The target is a bacterial multi-ubiquitin domain-containing protein.

Target sequence: MTNDKEKKVKQTTIIVNGREKTVSGKEIGFDELVRLAFEKPPIGQNICFTITFRKAMGNKPEGTLAEGDTVKVKKGTIFNVTATDKS

Starting minibinder sequence: STVTFTVNRKDVRSIILEAEEYNAFVQFALEDGEIYAVVQYEDKNGDLVIRRKRATVDGDTATVTVTIPDN

Computed backbone of the complex, before any changes:
Amino acid sequence: MTNDKEKKVKQTTIIVNGREKTVSGKEIGFDELVRLAFEKPPIGQNICFTITFRKAMGNKPEGTLAEGDTVKVKKGTIFNVTATDKS
Amino acid sequence: STVTFTVNRKDVRSIILEAEEYNAFVQFALEDGEIYAVVQYEDKNGDLVIRRKRATVDGDTATVTVTIPDN
């Protein structure tokens, strides 16, 4: 009998654009959220993504996610990812 | 309790609503030309419950009515 506890990568269920997604880790970034929201994201130099969130972990439980930043997630953190054509 | 959520159709892709009275969140979504609402709340055991329901469209508004247990 081994007494080692197996260490696992922690998985968290979040909601992105009304769909459940399973992510590893306690934080998620802008680019990963775009990929989760759009399996085939719109492509173009004028495409802009806006990400808002609710129920995040930490001292910023809701807000808008900027490129280059991350959000600390917990079970049930909710993201909205919107694509806008600025042309 | 039976709770009704209403949003403008133009906002469906960008809105998350909180119903603090029921400790619940609602996100509307557009999928395959239809509008859905995803309601999430915690049950009496603290477990996250997620319900997905088709919204009713009436003119410029999308409405969903859901029953949230008393916990």

All structures and effects on binding described here are computed, and none has been tested by experiment.

## Candidate 1: V38Y

V38Y, in the binder's fourth strand, is strongly disfavored by the calculation. In the starting design, which is the initial baseline, Val38 rests against target Gly18. With tyrosine, no reliable complex is obtained. Glycine allows a close approach, and the space beside it is probably too small for an aromatic ring.

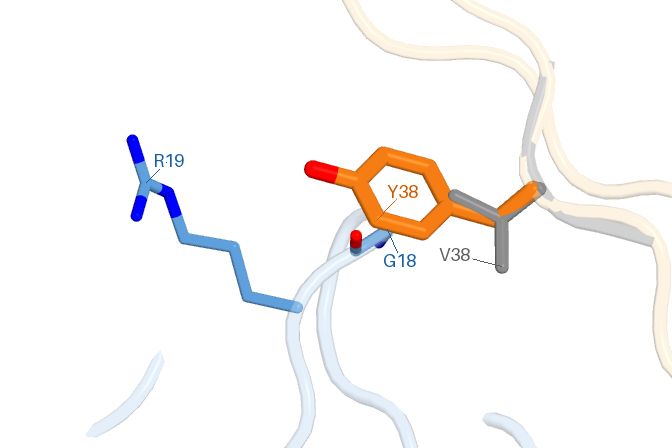
V38Y overlaid on the baseline pose near target Gly18 and Arg19, with the old side chain gray, the new one orange and target residues blue. Dashes in these pictures mark polar contacts in a single prediction; the text goes by what most predictions agree on, which may be fewer bonds.

## Candidate 2: L17P

Predicted affinity decreases sharply with L17P, in the second strand. Leu17 has no persistent contact with the target, yet the variant cannot be placed with confidence. Proline lacks an amide hydrogen and restricts the backbone, so it may distort the strand that presents binder Ile16 to target Arg54, Ile78 and Asn80.

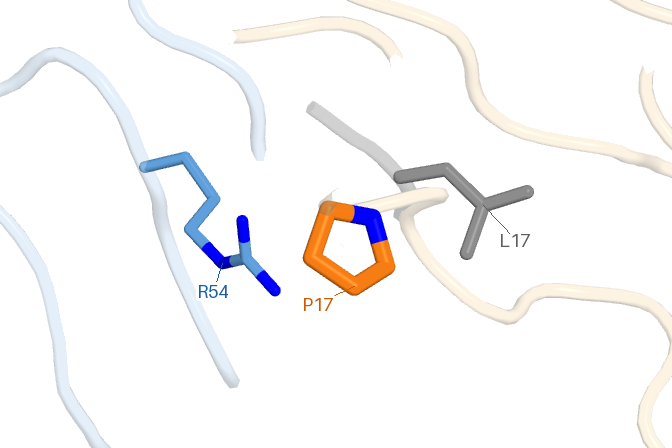
L17P overlaid on the baseline pose near target Arg54.

## Candidate 3: E18W

E18W, one position further along, is predicted to be highly deleterious. Binder Glu18 lies near target Glu62, and although tryptophan removes this pairing of like charges, the binding mode becomes uncertain. The bulky indole may fit poorly, or the carboxylate may be useful near target Arg54.

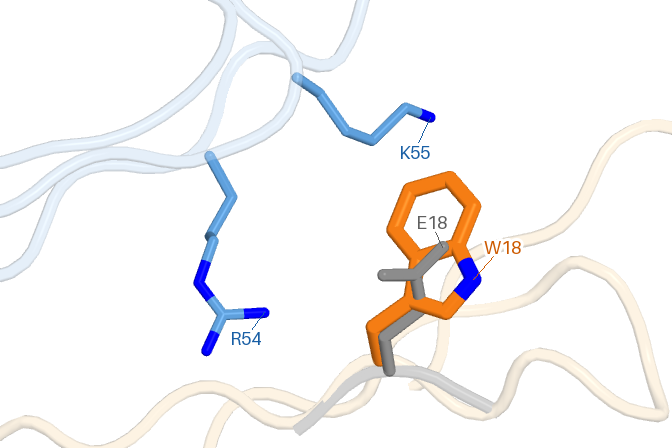
E18W overlaid on the baseline pose beside target Arg54 and Lys55.

## Candidate 4: Q40V

Predicted affinity increases with Q40V, in the fourth strand, and this candidate becomes the baseline. Gln40 hydrogen-bonds to target Lys55 and the Gly76 backbone and lies against Ile78, whereas valine simply packs against Gly76.

Elsewhere, binder Ser14 gains a backbone hydrogen bond to target Asn80, binder Ile16 reaches target Phe79, and binder Asn23 bonds to target Lys55. Binder Glu18 is no longer close to target Glu62, while the binder's Ile16 backbone bond to target Arg54 and its Glu31 salt bridge to target Arg19 are lost. A compact residue suited to a strand may let the whole sheet settle more favorably.

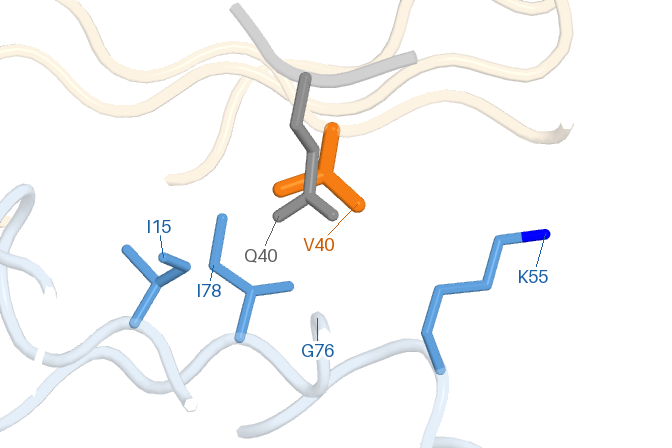
Q40V with target Ile15, Lys55, Gly76 and Ile78.

## Candidate 5: E31P

The calculation strongly disfavors E31P, in the third strand. Binder Glu31 leans on target Arg19 in the baseline, but the proline variant has no well-defined bound position. Beyond removing that side chain, proline plausibly bends the backbone where it runs alongside the target.

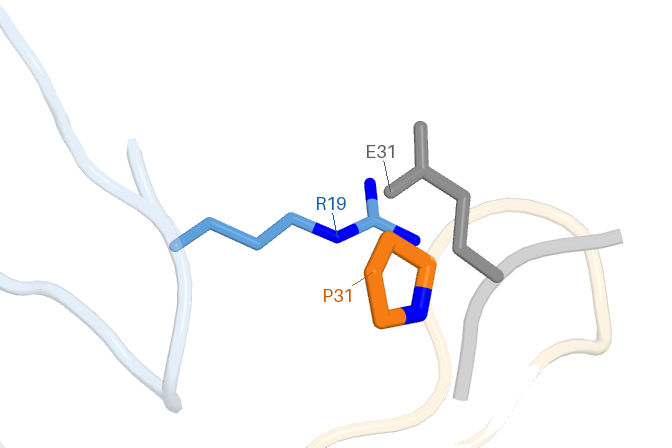
E31P overlaid on the baseline pose next to target Arg19.

## Candidate 6: L48D

L48D, in the fifth strand, is predicted to be beneficial and joins Q40V in the baseline. Leu48 sits among target Lys55, Lys74, Lys75 and Gly76, a hydrophobic group in a basic patch. Aspartate still touches Lys74 and Lys75 and adds salt bridges to Lys55 and Lys74, making charge complementarity the likely explanation. Binder Val40 also extends its packing to target Ile15, Lys55 and Ile78, while binder Asn23 loses its hydrogen bond to Lys55.

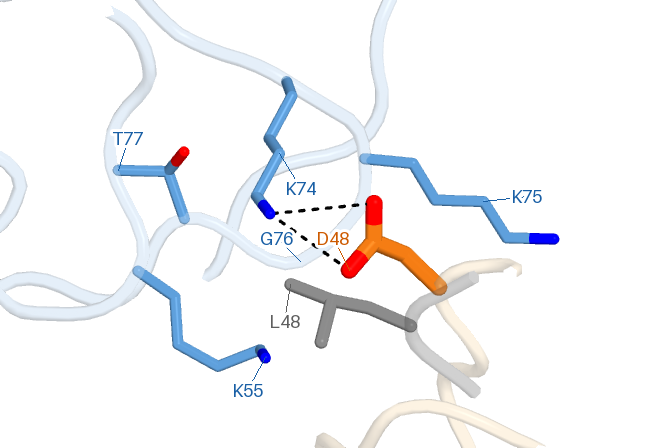
L48D with target Lys55, Lys74, Lys75, Gly76 and Thr77.

## Candidate 7: N23D

N23D, in the third strand, is predicted to be neutral and is not retained. Asn23 only grazes target Lys55, and aspartate finds no lasting partner. Binder Glu42 also loses a salt bridge to target Lys74, and binder Arg13 approaches the like-charged target Arg19. Merely placing an acid near the lysines appears insufficient.

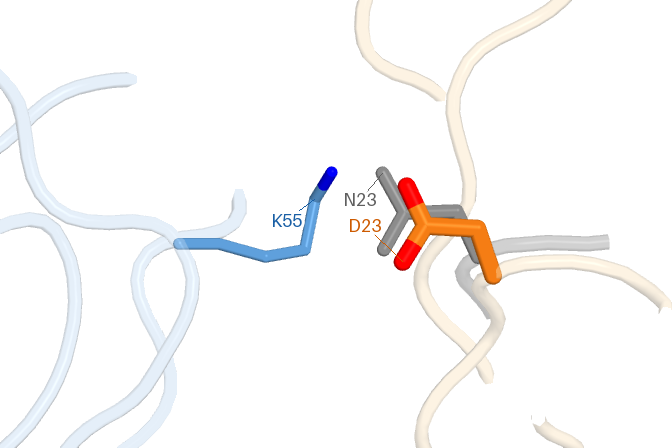
N23D near target Lys55.

## Candidate 8: L30I

Predicted affinity is essentially unchanged by L30I, in the third strand, so the baseline stands. Both residues form a backbone hydrogen bond with target Arg19, which should depend little on the side chain. Binder Ile16 gains contact with target Phe53, while binder Val40 leaves target Ile15 and binder Glu42 loses its bridge to target Lys74.

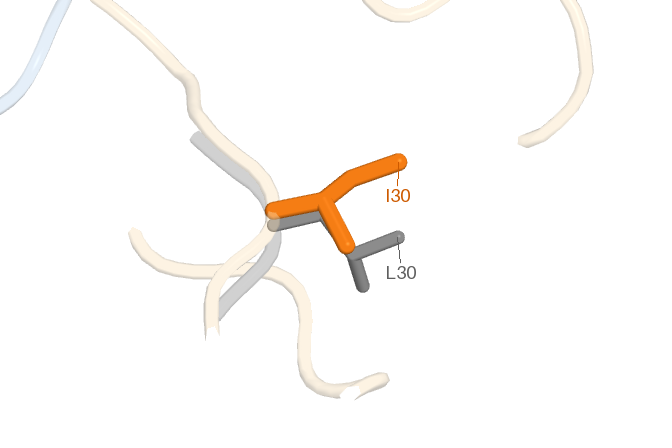
L30I, with no target residue close enough to be drawn.

## Candidate 9: Q27Y

Q27Y, in the middle of the third strand, causes a large decrease in predicted affinity. Gln27 hydrogen-bonds to the backbone of target Asn17, Gly18 and Phe79 while fitting against Asn17, Gly18 and Ile78. The tyrosine variant yields no dependable arrangement of the two chains. Glutamine's amide can donate and accept hydrogen bonds through separate atoms, a geometry that a larger, rigid phenol is unlikely to reproduce.

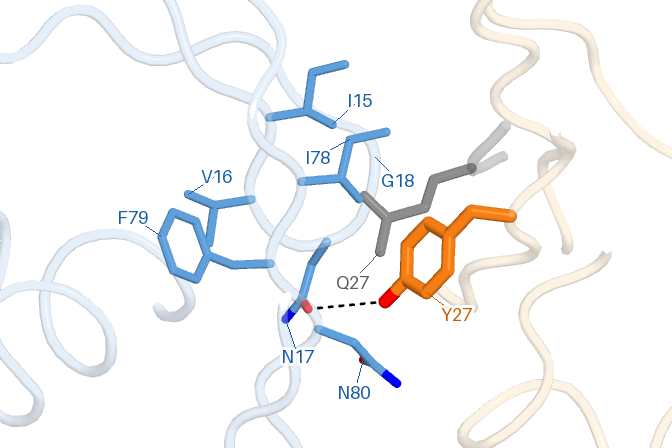
Q27Y among target residues including Asn17, Gly18, Ile78 and Phe79.

## Candidate 10: A29S

The calculation is indifferent to A29S, in the same strand, and alanine stays. Serine preserves the packing of Ala29 against target Gly18 and adds a hydrogen bond to its backbone. The cost of stripping water from the hydroxyl may cancel the value of that bond.

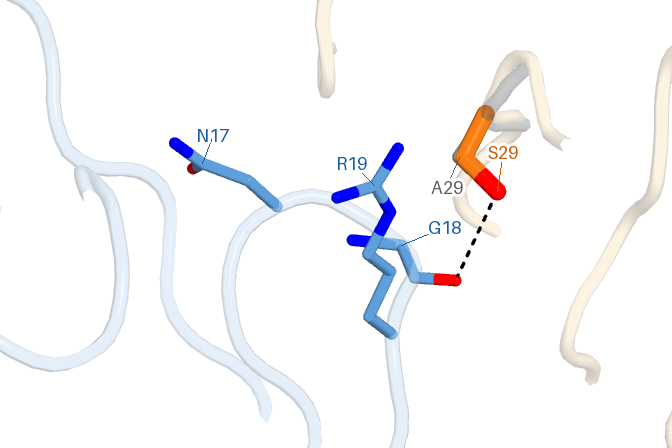
A29S with target Asn17, Gly18 and Arg19.

## Candidate 11: V26A

V26A, also in the third strand, is favored by the calculation and is carried forward with Q40V and L48D. Valine and alanine both make only marginal contact with target Ile78, so the local contacts do not explain the gain. Binder Ser14 acquires a hydrogen bond to target Asn17 and binder Val40 parts from target Ile15, suggesting an indirect effect on how the sheet sits.

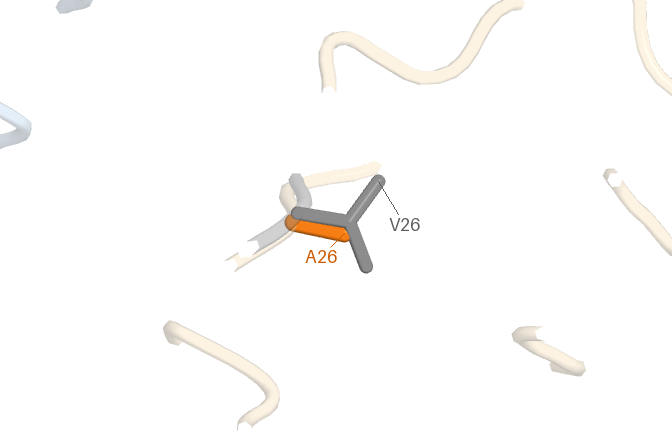
V26A, with no target residue near enough to be shown.

## Candidate 12: E42P

E42P, in the fourth strand, leaves predicted affinity about the same and is not adopted. Glu42 forms salt bridges with target Lys55 and Lys74, whereas proline makes no consistent contact. Binder Asp48 engages the same lysines, which may make Glu42 dispensable.

Other adjustments may also compensate. Binder Asn23 gains a backbone bond to target Lys55 and binder Val38 meets target Gly18, although binder Val40 loses target Ile78. Binder Ser14 trades hydrogen bonds to target Asn17 and Asn80 for bonding to the Asn17 backbone.

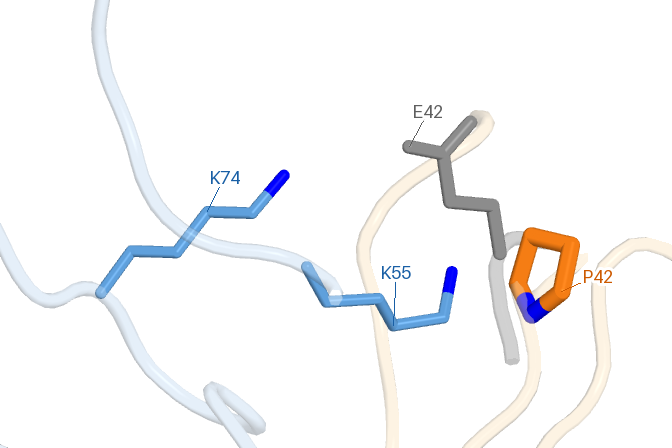
E42P with target Lys55 and Lys74.

## Candidate 13: L30V

L30V is predicted to be neutral, and the baseline keeps leucine. The backbone hydrogen bond to target Arg19 persists with valine, as it does with isoleucine. This supports the inference that binder position 30 contributes mainly through its main chain.

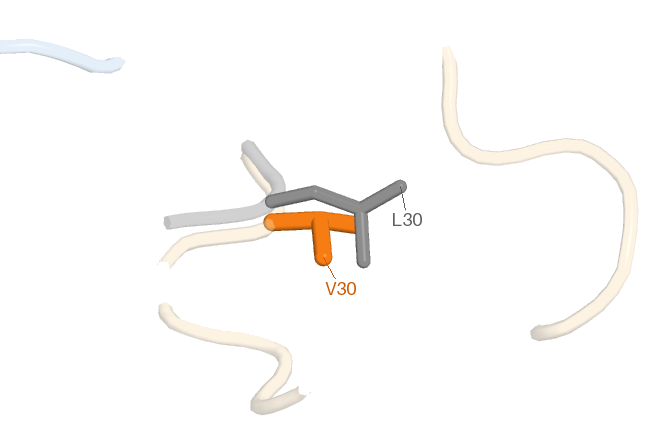
L30V, with no target residue within drawing range.

## Candidate 14: F25I

F25I, in the third strand, is heavily disfavored by the calculation. Like Phe25, isoleucine touches target Arg54, Lys55 and Ile78, but it probably covers them less effectively than a flat ring lying along the long basic side chains. Binder Ser14 also loses its packing against target Asn17 and hydrogen bonds to Asn17 and Asn80, which a new contact between binder Val38 and target Gly18 apparently cannot offset.

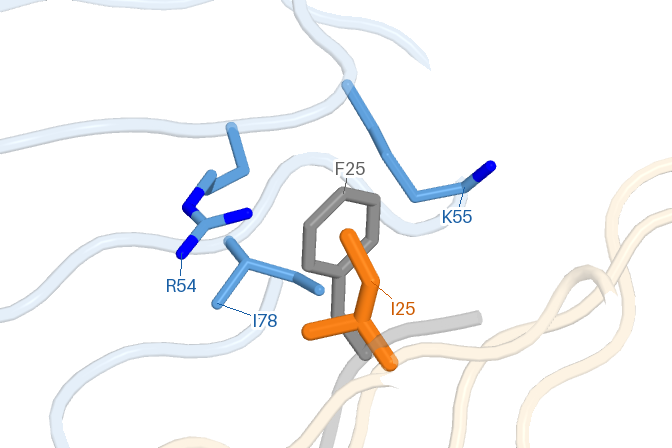
F25I with target Arg54, Lys55 and Ile78.

## Candidate 15: I16K

With I16K, in the second strand, predicted affinity decreases steeply. Ile16 nestles among target Phe53, Arg54, Ile78, Phe79 and Asn80, of which lysine retains only Asn80. Binder Ser14 also loses its contacts with target Asn17 and its backbone bond to Asn80. A positive charge is presumably ill suited to this partly hydrophobic site beside an arginine.

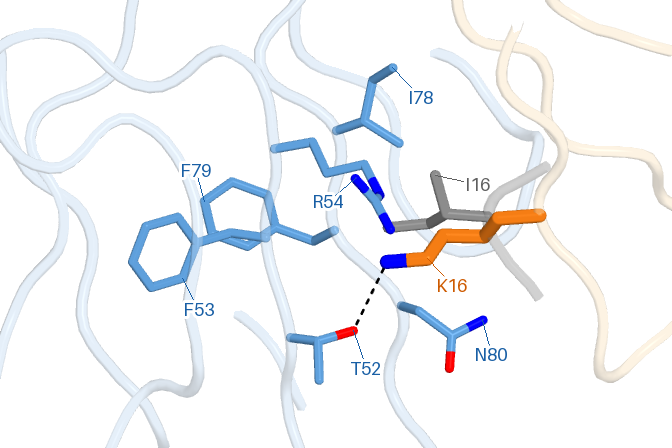
I16K with target Thr52, Phe53, Arg54, Ile78, Phe79 and Asn80.

## Candidate 16: I15K

I15K, in the adjoining binder loop, is neither favored nor disfavored by the calculation and is not kept. Either residue only brushes target Asn80, which may explain why lysine is tolerated here, unlike at position 16. Binder Ser14 gives up hydrogen bonds to target Asn17 and Asn80 but keeps its backbone bond, and binder Glu42 loses its bridge to target Lys55.

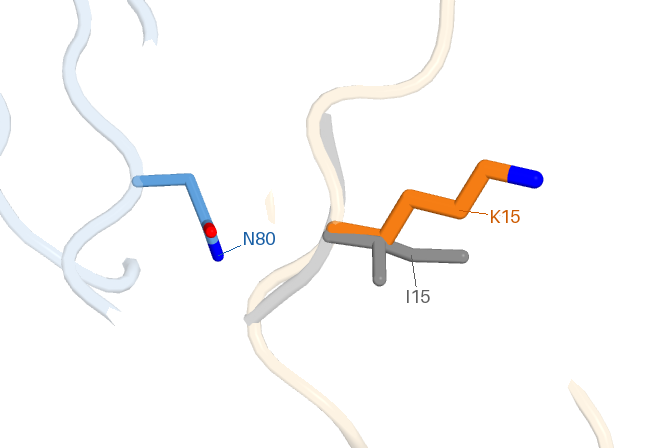
I15K near target Asn80.

## Candidate 17: R52M

R52M, in the fifth strand, is predicted to be severely deleterious. Binder Arg52 makes only glancing contact with target Glu20 in the baseline, yet methionine leaves the complex poorly defined. That contact does not account for so large an effect, though longer-range attraction or support of the binder's fold could contribute.

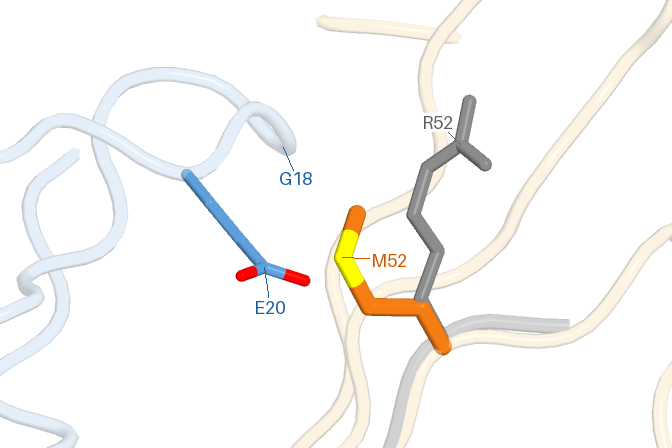
R52M overlaid on the baseline pose near target Gly18 and Glu20.

## The final design and the target's preferences

Candidate 11, combining V26A, Q40V and L48D, is the best design overall. The calculation strongly favors it over the start and models its interface with confidence.

Final sequence: STVTFTVNRKDVRSIILEAEEYNAFAQFALEDGEIYAVVVYEDKNGDDVIRRKRATVDGDTATVTVTIPDN

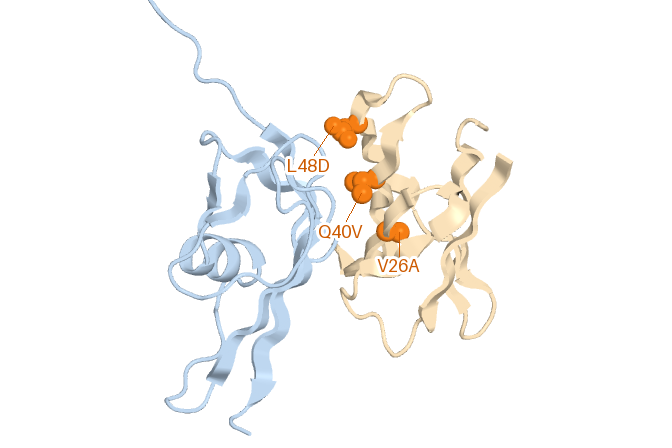
The final complex, with the target pale blue, the binder pale orange and side chains that differ from the start as orange spheres.

The predictions favor a binder sheet that covers the surface around target Ile78 with nonpolar side chains: isoleucine at 16, an aromatic ring at 25 and a compact valine at 40. Binder Ile50 extends this packing toward target Thr13 and Ile15, although no candidate tests it. Around target Gly18, they favor glutamine at binder position 27 to bond with the backbone, a small residue at 29 and valine over tyrosine at 38. Backbone hydrogen bonds from binder Ser14 and Leu30 flank these contacts, and aspartate at 48 complements target Lys55 and Lys74.

The predictions also favor the binder's Ala26 and Arg52, for less evident reasons, and its Glu18, which pairs with target Arg54 in the final model. They disfavor bulky aromatics at binder positions 18, 27 and 38, lysine at 16, isoleucine at 25 and proline at 17 or 31, while positions 15, 23, 30 and 42 tolerate the substitutions examined.